# A minibinder against a Marinobacterium DUF6455 domain

The target is a DUF6455 domain-containing protein from Marinobacterium.

Target sequence: MGIIRHIDDRLELMGLMLEATGADLARLSGQTLETEFRSAAYRCLGCRREAECERWLSQEHHEDPAPDFCPNSELMNRTRMT

Starting binder: NKKKKKIKKKLVKEIKKAMKKSKKFSGIDYKNLSKILENMSVKQTENELLRYIMLIEIVLGPDASKGMWSLFEEFIKLN

Backbone model:
């Protein structure tokens, strides 16, 4: 169960980052949503900066720009509401 | 909104069905997913559903999640 827990923990971090940065999933058009988030999830699973991610998320954020260390920063910043 | 709620319920049902089939998810709380979502904003609901779909896809493969992506995309795009 360790590996399933690990995957779930990483996907939870991705969801928290999407919330904290204000990423709006509806701004992905057409057939790209599945492709983009499949890629985003695997980028997150391969990320070696989880401690930085957890530290950033422990600070208070209200739809702030995604941090540069995040492998999904381009996706999040592209879909941000603000 | 009525349509969005119906799609959400169908997606939750599909998620539960897929996770129930494998003991790999015994540590994942999918049985209470509907209750968990009741306490979330629309945005939080979207991100939570995404987490479950991706977990299914990564653990069981893309055939298991294929129909869920269509439902999720429809859910996201409705106002």
């Amino acid at each position: 169960m360790g590996i399933i827990r690990h995957i779930d923990d990483r996907l939870e971090l991705m969801g928290l980052m999407l919330e904290a940065t204000g990423a709006d999933l509806a701004r992905l058009s057409g057939q790209t949503l599945e492709t983009e988030f499949r890629s985003a999830a695997y980028r997150c699973l391969g990320c070696r900066r989880e401690a930085e991610c957890e530290r950033w998320l422990s600070q208070e954020h209200h739809e702030d720009p995604a941090p540069d260390f995040c492998p999904n920063s381009e996706l999040m910043n592209r879909t941000r509401m603000t | 909104n009525k349509k969005k709620k119906k799609i959400k319920k169908k997606l939750v049902k599909e998620i539960k069905k897929a996770m129930k089939k494998s003991k790999k998810f015994s540590g994942i709380d999918y049985k209470n997913l509907s209750k968990i979502l009741e306490n979330m904003s629309v945005k939080q609901t979207e991100n939570e559903l995404l987490r479950y779909i991706m977990l299914i896809e990564i653990v069981l493969g893309p055939d298991a999640s294929k129909g869920m992506w269509s439902l999720f995309e429809e859910f996201i795009k409705l106002n």

Every structure here is computed, and every verdict on binding comes from a predicted interface score, not a measurement.

## Binder helix 3 near target Glu19

Trial 1 makes two swaps, p.Asn47Tyr and p.Glu73Lys, and ranks higher than the starting design. On binder helix 3, Asn47 touches target Leu18 and hydrogen-bonds to the backbone of Gly15. The tyrosine reaches further, lying against target Leu18, Glu19 and Leu25 and bonding to the backbone of Ala23. On helix 4, Lys73 gives up the glutamate's contact with target Leu33 and forms a salt bridge to Glu34. Broader packing and complementary charge could each help, and both swaps pass into the new incumbent.

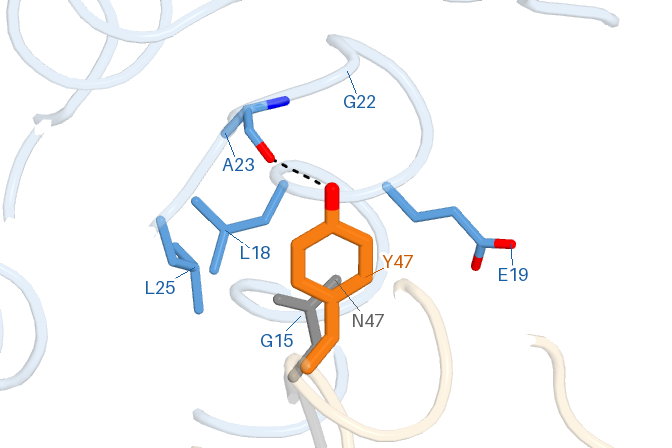
The p.Asn47Tyr swap beside target Leu18, Glu19, Ala23 and Leu25, with the old side chain gray, the new one orange and target residues blue. In every panel, a dashed line is a polar contact in that particular model; the text goes by what most predictions agree on, which may be fewer bonds.

Trial 2, p.Lys10Glu with p.Tyr47Lys, is a poorer predicted binder than the incumbent. Binder position 10 makes no lasting contact either way. Lys47 touches target Gly15 and pairs with Glu19, but loses the ring's contacts with Leu18 and Leu25 and its bond to Ala23. An exposed salt bridge probably repays too little of that lost packing.

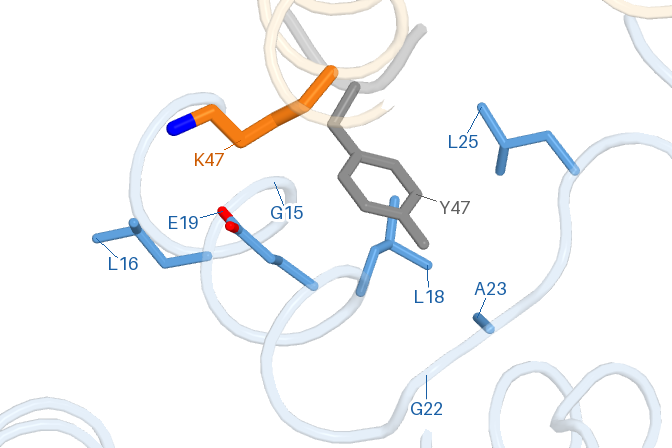
The p.Tyr47Lys swap among target Gly15, Leu18, Glu19, Ala23 and Leu25.

## The patch around target Ile4 and Asp8

Trial 3 combines p.Gln44Asn and p.Leu55Tyr and ranks far lower. One carbon shorter than glutamine, binder Asn44 no longer hydrogen-bonds to target Glu19. Binder Leu55 nestles against target Ile7, Asp8 and Leu11, whereas Tyr55 meets Ile4 and Ile7, suggesting that the ring fits the leucine's space poorly. Either change could be responsible.

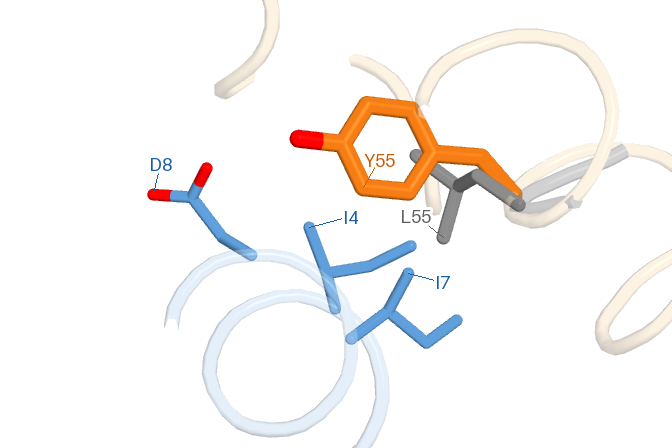
The p.Leu55Tyr swap near target Ile4, Ile7 and Asp8, with the old binder laid onto the new pose.

In trial 4, p.Asn1Lys and p.Ile28Tyr are predicted to diminish binding sharply. Binder residue 1 stays off the interface. In a binder loop, Ile28 covers target Ile4 and Asp8; the tyrosine adds a hydrogen bond to Asp8 but leaves Ile4, which binder Phe25 now touches. The loop may prefer a compact side chain, though these modest shifts hardly explain so large a drop.

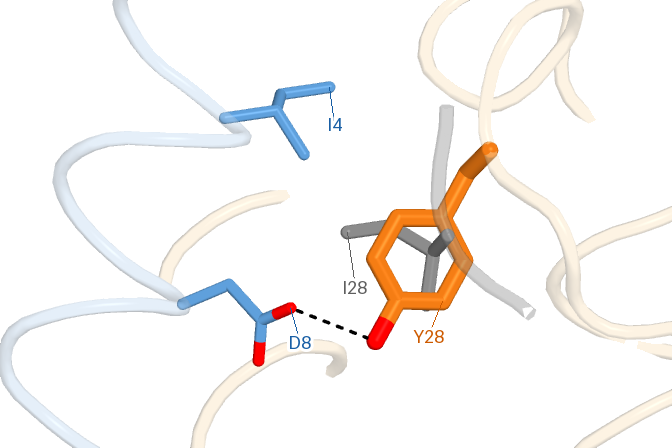
The p.Ile28Tyr swap beside target Ile4 and Asp8.

## Along binder helices 3 and 4

Trial 5 brings p.Thr45Lys, p.Glu46Lys and p.Lys77His, and the result is far inferior by the score. Binder positions 45 and 77 have no stable contact before or after, and position 46 merely grazes target Ala26 instead of Leu25. The clearer changes are next door: binder Lys43 loses its salt bridge to target Asp24, and binder Tyr47 lifts off Glu19 and Leu25. Crowding new lysines beside Lys43 may unsettle this stretch of helix.

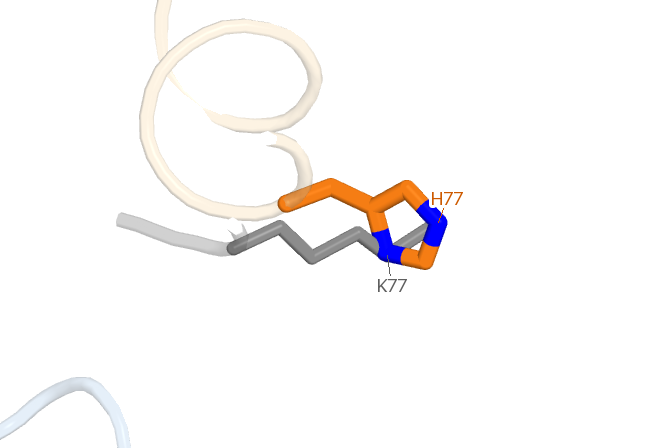
The p.Lys77His swap, with no target residue close enough to be drawn.

With p.Leu50Pro and p.Trp69Glu, trial 6 is expected to be a much weaker binder. Binder Pro50 still touches target Phe37, but proline lacks the backbone hydrogen a helix needs and may distort helix 3. Consistent with that, binder Tyr47 leaves target Leu25 and binder Met54 leaves Leu11. Binder Glu69 gains a salt bridge to target Arg38 while surrendering the tryptophan's contact with Leu33.

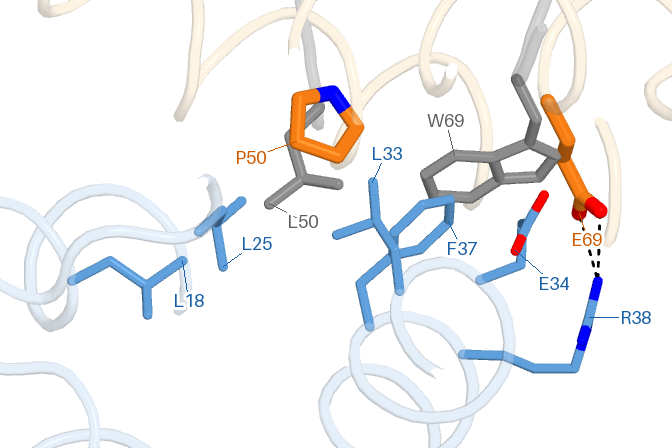
The p.Trp69Glu and p.Leu50Pro swaps near target Leu33, Glu34, Phe37 and Arg38.

Trial 7 pairs p.Gln44Trp with p.Ile58Met and ranks lower. Binder Met58 keeps the isoleucine's contacts with target Ile7, Leu11 and Tyr42 and extends to Ala41 and Leu45. Binder Trp44, however, drops the hydrogen bond to target Glu19 and finds no partner, and binder Lys43 parts from Asp24. Those polar losses may outweigh the methionine's reach, although a flexible chain also costs more to hold in place.

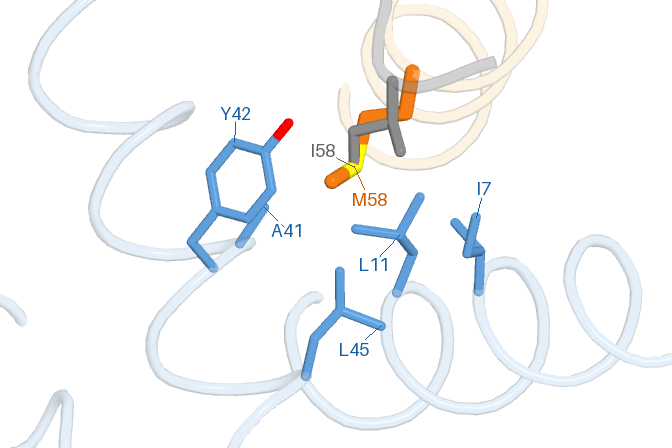
The p.Ile58Met swap among target Ile7, Leu11, Ala41, Tyr42 and Leu45.

Trial 8, carrying p.Leu55Ala and p.Ile76Thr, is a far poorer predicted binder. Binder Ala55 only brushes target Ile7, giving up the leucine's hold on Asp8 and Leu11. Binder Thr76 touches target Leu33 in place of Leu25, bringing a hydroxyl to a greasy surface. Both swaps remove nonpolar bulk from the interface, a likely cause of the decline.

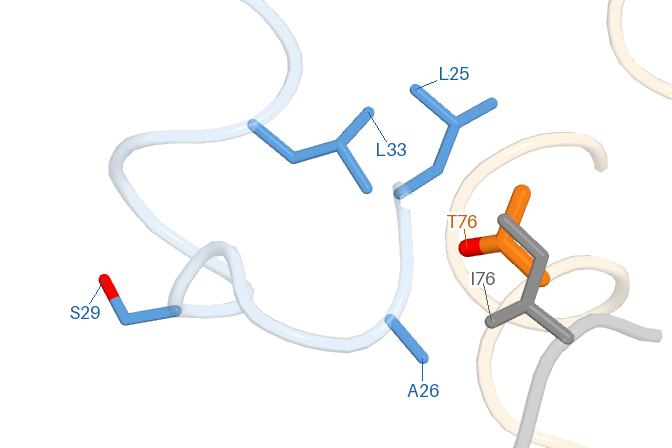
The p.Ile76Thr swap near target Leu25, Ala26 and Leu33.

Trial 9 introduces p.Met54Leu, p.Ile76Val and p.Lys77His, which together are predicted to boost binding. Binder Leu54 keeps target Leu11 and trades Phe37 and Arg38 for Ala41. Binder Val76, though smaller than isoleucine, touches target Ala26 and Leu33 as well as Leu25. Where binder Lys77 had no partner, His77 rests on target Ala26 and Ser29 and hydrogen-bonds to the backbone of Leu28.

The same histidine made no contact in trial 5, so its neighbours seem to matter; perhaps valine lets the end of helix 4 settle closer. The credit cannot be divided, and all three swaps join the incumbent.

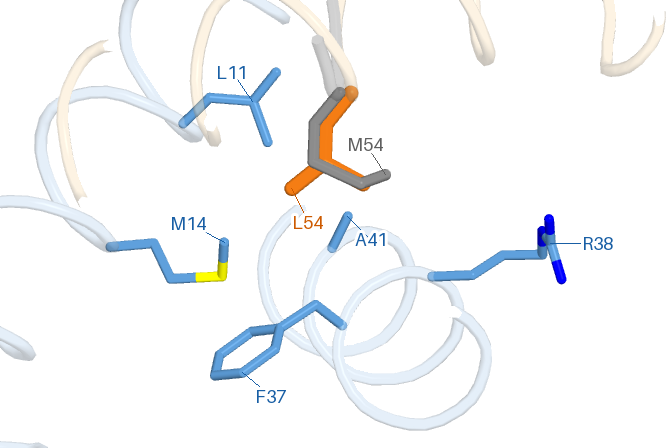
The p.Met54Leu swap among target Leu11, Phe37, Arg38 and Ala41.

## The surface around target Leu11

Trial 10 tests p.Leu55Tyr with p.Ile58Leu and is inferior by the score to the updated incumbent. This time binder Tyr55 retains target Ile7, Asp8 and Leu11 and adds a hydrogen bond to Asp8. Binder Leu58 meets the same residues as the isoleucine did. Apart from binder Ile28 slipping off target Ile4, the contacts offer little explanation: having the same neighbours need not mean fitting them equally well.

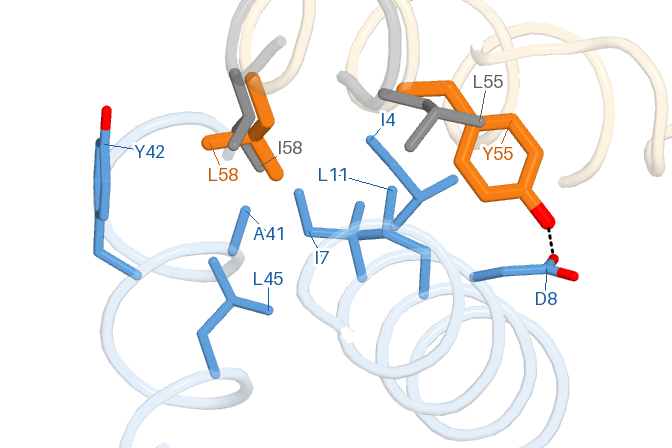
The p.Ile58Leu and p.Leu55Tyr swaps near target Ile7, Asp8, Leu11, Tyr42 and Leu45.

For trial 11, the swaps are p.Lys43Arg, p.Leu54Ala and p.Leu55Gly, and the design ranks lower. Binder Arg43 leans on target Asp24 and Met81 without the lysine's salt bridge. Binder Ala54 keeps target Leu11 but cannot reach Ala41, and Gly55 scarcely meets Leu11. Stripping two adjacent leucines probably leaves this surface underpacked, and glycine also tends to loosen a helix.

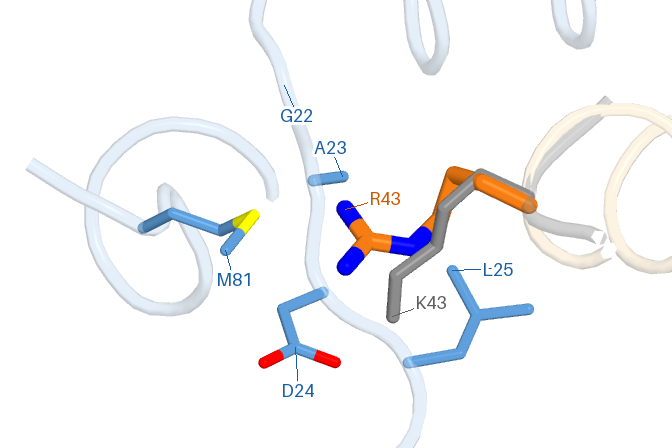
The p.Lys43Arg swap near target Asp24 and Met81.

## The side facing target Glu34 and Arg38

Trial 12, p.Glu57Asp plus p.Ala64Lys, ranks about level with the incumbent, which stays. Binder Asp57 loses the glutamate's packing against target Arg38 but preserves the salt bridge, and remains close to the like charge of Glu34. Binder position 64 is out of contact in both forms. Charge seems to matter more than length at position 57.

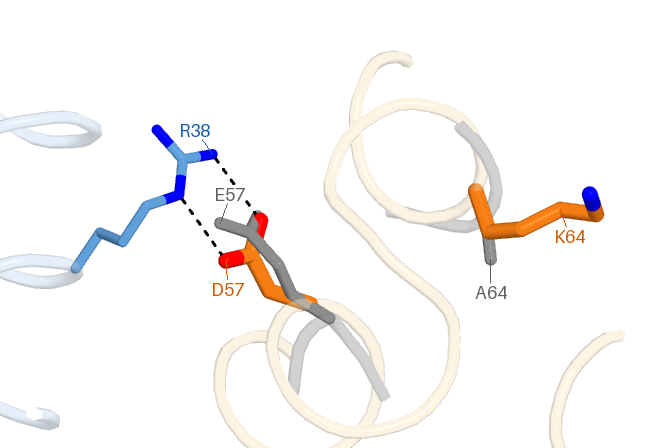
The p.Glu57Asp and p.Ala64Lys swaps, with target Arg38.

Trial 13 applies p.Glu57Asp, p.Lys73Ser and p.Val76Ile, leaves predicted binding essentially unchanged, and is not carried forward. Binder Asp57 again pairs with target Arg38. Binder Ser73 only skims target Gly30 and Leu33 and loses the salt bridge to Glu34, but binder Lys66 picks that up, which may compensate. Binder Ile76 holds target Leu25 and Leu33 while letting go of Ala26.

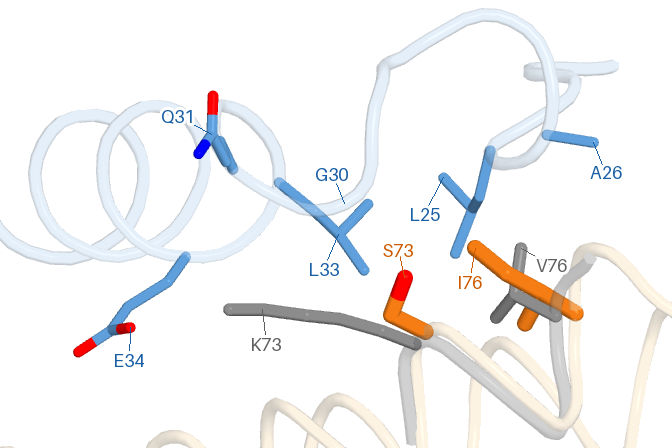
The p.Val76Ile and p.Lys73Ser swaps near target Leu25, Ala26, Gly30, Leu33 and Glu34.

Trial 14 combines p.Leu54Gln, p.Ile58Ser and p.Lys73His and is expected to be a much weaker binder. Binder Gln54 still meets target Leu11 and Ala41, but places a polar amide against them. Binder Ser58 keeps only target Ile7, abandoning Leu11, Tyr42 and Leu45. Binder His73 hovers near target Gln31, and no new salt bridge to Glu34 appears. Making the hydrophobic centre polar is plausibly the main cost.

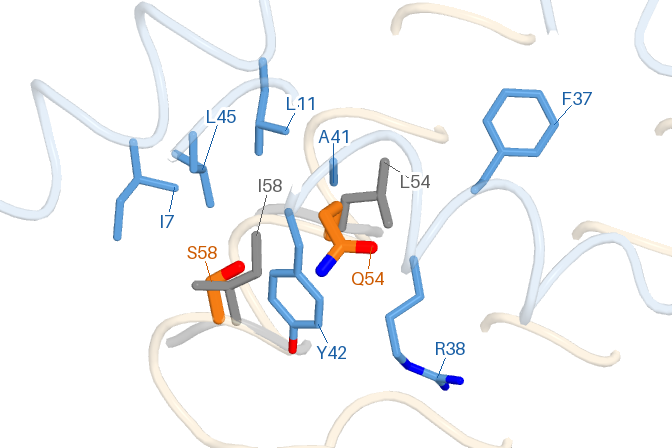
The p.Leu54Gln and p.Ile58Ser swaps among target Ile7, Leu11, Ala41, Tyr42 and Leu45.

## The end of helix 4 and the binder loop

In trial 15, p.Leu55Arg, p.Phe72Gln and p.His77Tyr rank far lower. Binder Arg55 forms a salt bridge to target Asp8 at the expense of the leucine's packing. Binder Gln72 loses the phenylalanine's contact with target Leu25 and hardly reaches Leu33. Binder Tyr77 spreads further than histidine, adding target Gly30 and Leu33 and a bond to the backbone of Ser29. Elsewhere, binder Gln44 and Tyr47 both leave target Glu19. The new contacts apparently cannot offset the nonpolar packing lost.

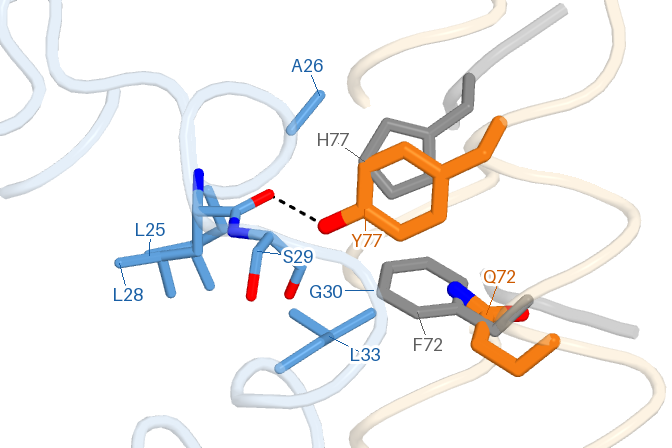
The p.His77Tyr and p.Phe72Gln swaps near target Leu25, Ala26, Leu28, Ser29, Gly30 and Leu33.

Trial 16 makes p.Ile28Thr and p.Lys73Arg and yields a poorer predicted binder. Binder Arg73 reproduces the lysine's contact with target Gly30 and its salt bridge to Glu34. Binder Thr28 disengages from target Ile4 and Asp8, so the smaller, more polar loop residue is the likelier culprit, even with binder Phe25 reaching Ile4.

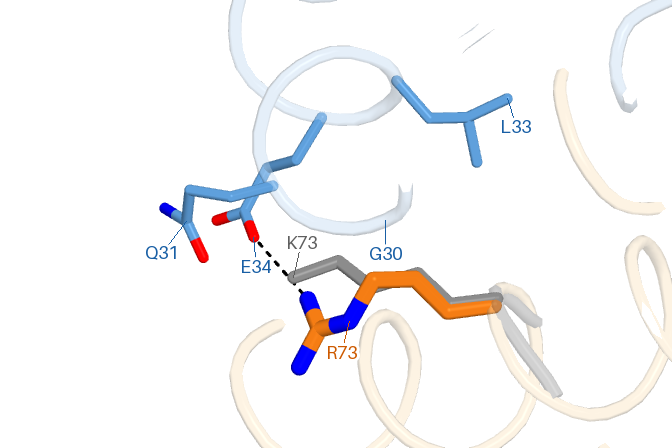
The p.Lys73Arg swap beside target Gly30 and Glu34.

Trial 17, with p.Leu54Trp and p.His77Tyr, is greatly inferior by the score. Binder Trp54 adds target Phe37, Tyr42 and Leu45 to the leucine's partners, while binder Ile58 loses Tyr42. Binder Tyr77 keeps the bond to target Leu28 and trades Ser29 for Gly30 and Leu33, while binder Val76 loses Leu33. Each large ring seems to take over a neighbour's contact, which suggests crowding.

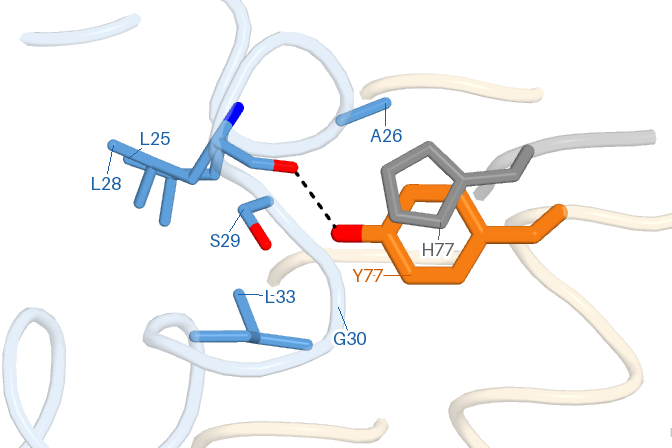
The p.His77Tyr swap near target Ala26, Leu28, Gly30 and Leu33.

Trial 18 tries p.Ile28Leu and p.Phe72Tyr and ranks about the same, leaving the incumbent in place. Binder Leu28 stays on target Asp8, with binder Phe25 covering Ile4. That cover also appeared with tyrosine and threonine at position 28, so leucine's similar size and greasiness may be the difference. Binder Tyr72 keeps the ring against target Leu25 and Leu33, and its hydroxyl appears tolerated.

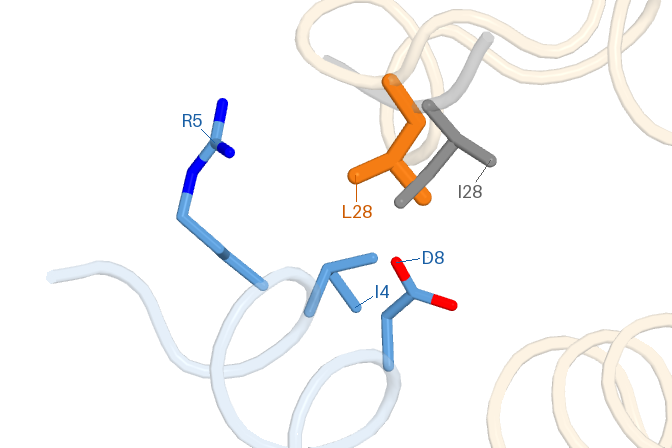
The p.Ile28Leu swap near target Ile4, Arg5 and Asp8.

In trial 19, p.Gln44Tyr and p.Val76Ile are predicted to diminish binding greatly. Like asparagine and tryptophan before it, binder Tyr44 loses target Glu19 and gains nothing. Binder Ile76 retains only target Leu25, and binder His77 loses its bond to the backbone of Leu28. Since Ile76 was tolerated in trial 13, suspicion falls on position 44, although the isoleucine also packs less widely here.

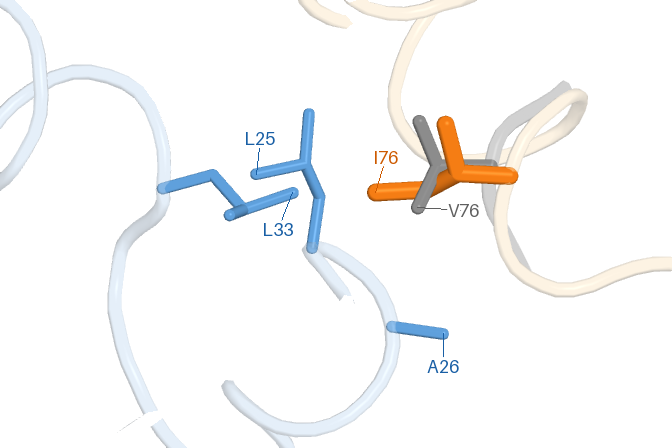
The p.Val76Ile swap near target Leu25, Ala26 and Leu33.

## The whole interface

The best design is that of trial 9, carrying p.Asn47Tyr, p.Met54Leu, p.Glu73Lys, p.Ile76Val and p.Lys77His. It ranks far higher than the start, and its interface is predicted with confidence.

Final binder: NKKKKKIKKKLVKEIKKAMKKSKKFSGIDYKNLSKILENMSVKQTEYELLRYILLIEIVLGPDASKGMWSLFKEFVHLN

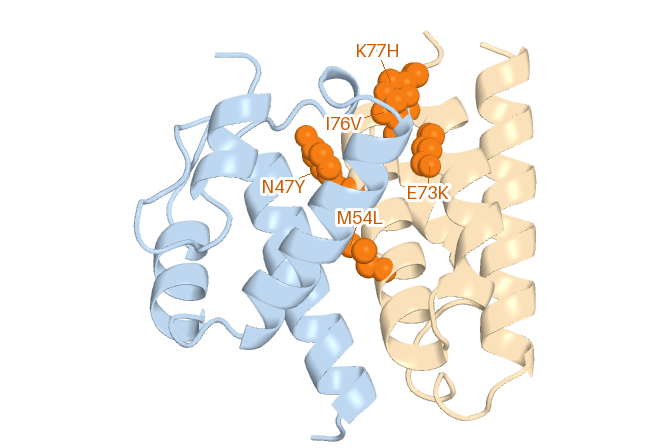
The whole final complex, with the target pale blue, the binder pale orange and side chains that differ from the start as orange spheres.

Because the swaps always came in groups, preferences at single positions are inferences. The predictions favor medium-sized aliphatic side chains at the centre: binder Leu54, Leu55 and Ile58 against target Ile7, Leu11, Ala41, Tyr42 and Leu45. Binder Leu50 covers target Phe37, and isoleucine or leucine suits binder position 28 beside target Asp8.

Around target Leu25, they favor tyrosine at binder position 47, phenylalanine or tyrosine at 72, and valine at 76, with isoleucine sometimes tolerated. Binder His77 reaches the backbone of target Leu28. Among polar contacts, they favor binder Gln44 for target Glu19, either acidic residue at binder position 57 for Arg38, and a lysine within reach of Glu34. Binder Lys43 pairs with target Asp24, and binder Arg51, never varied, with Asp8 and Glu12.

The predictions disfavor tiny, polar or bulky aromatic residues at the centre, proline within helix 3, extra lysines beside binder Lys43, and salt bridges or hydrogen bonds bought at the cost of hydrophobic packing.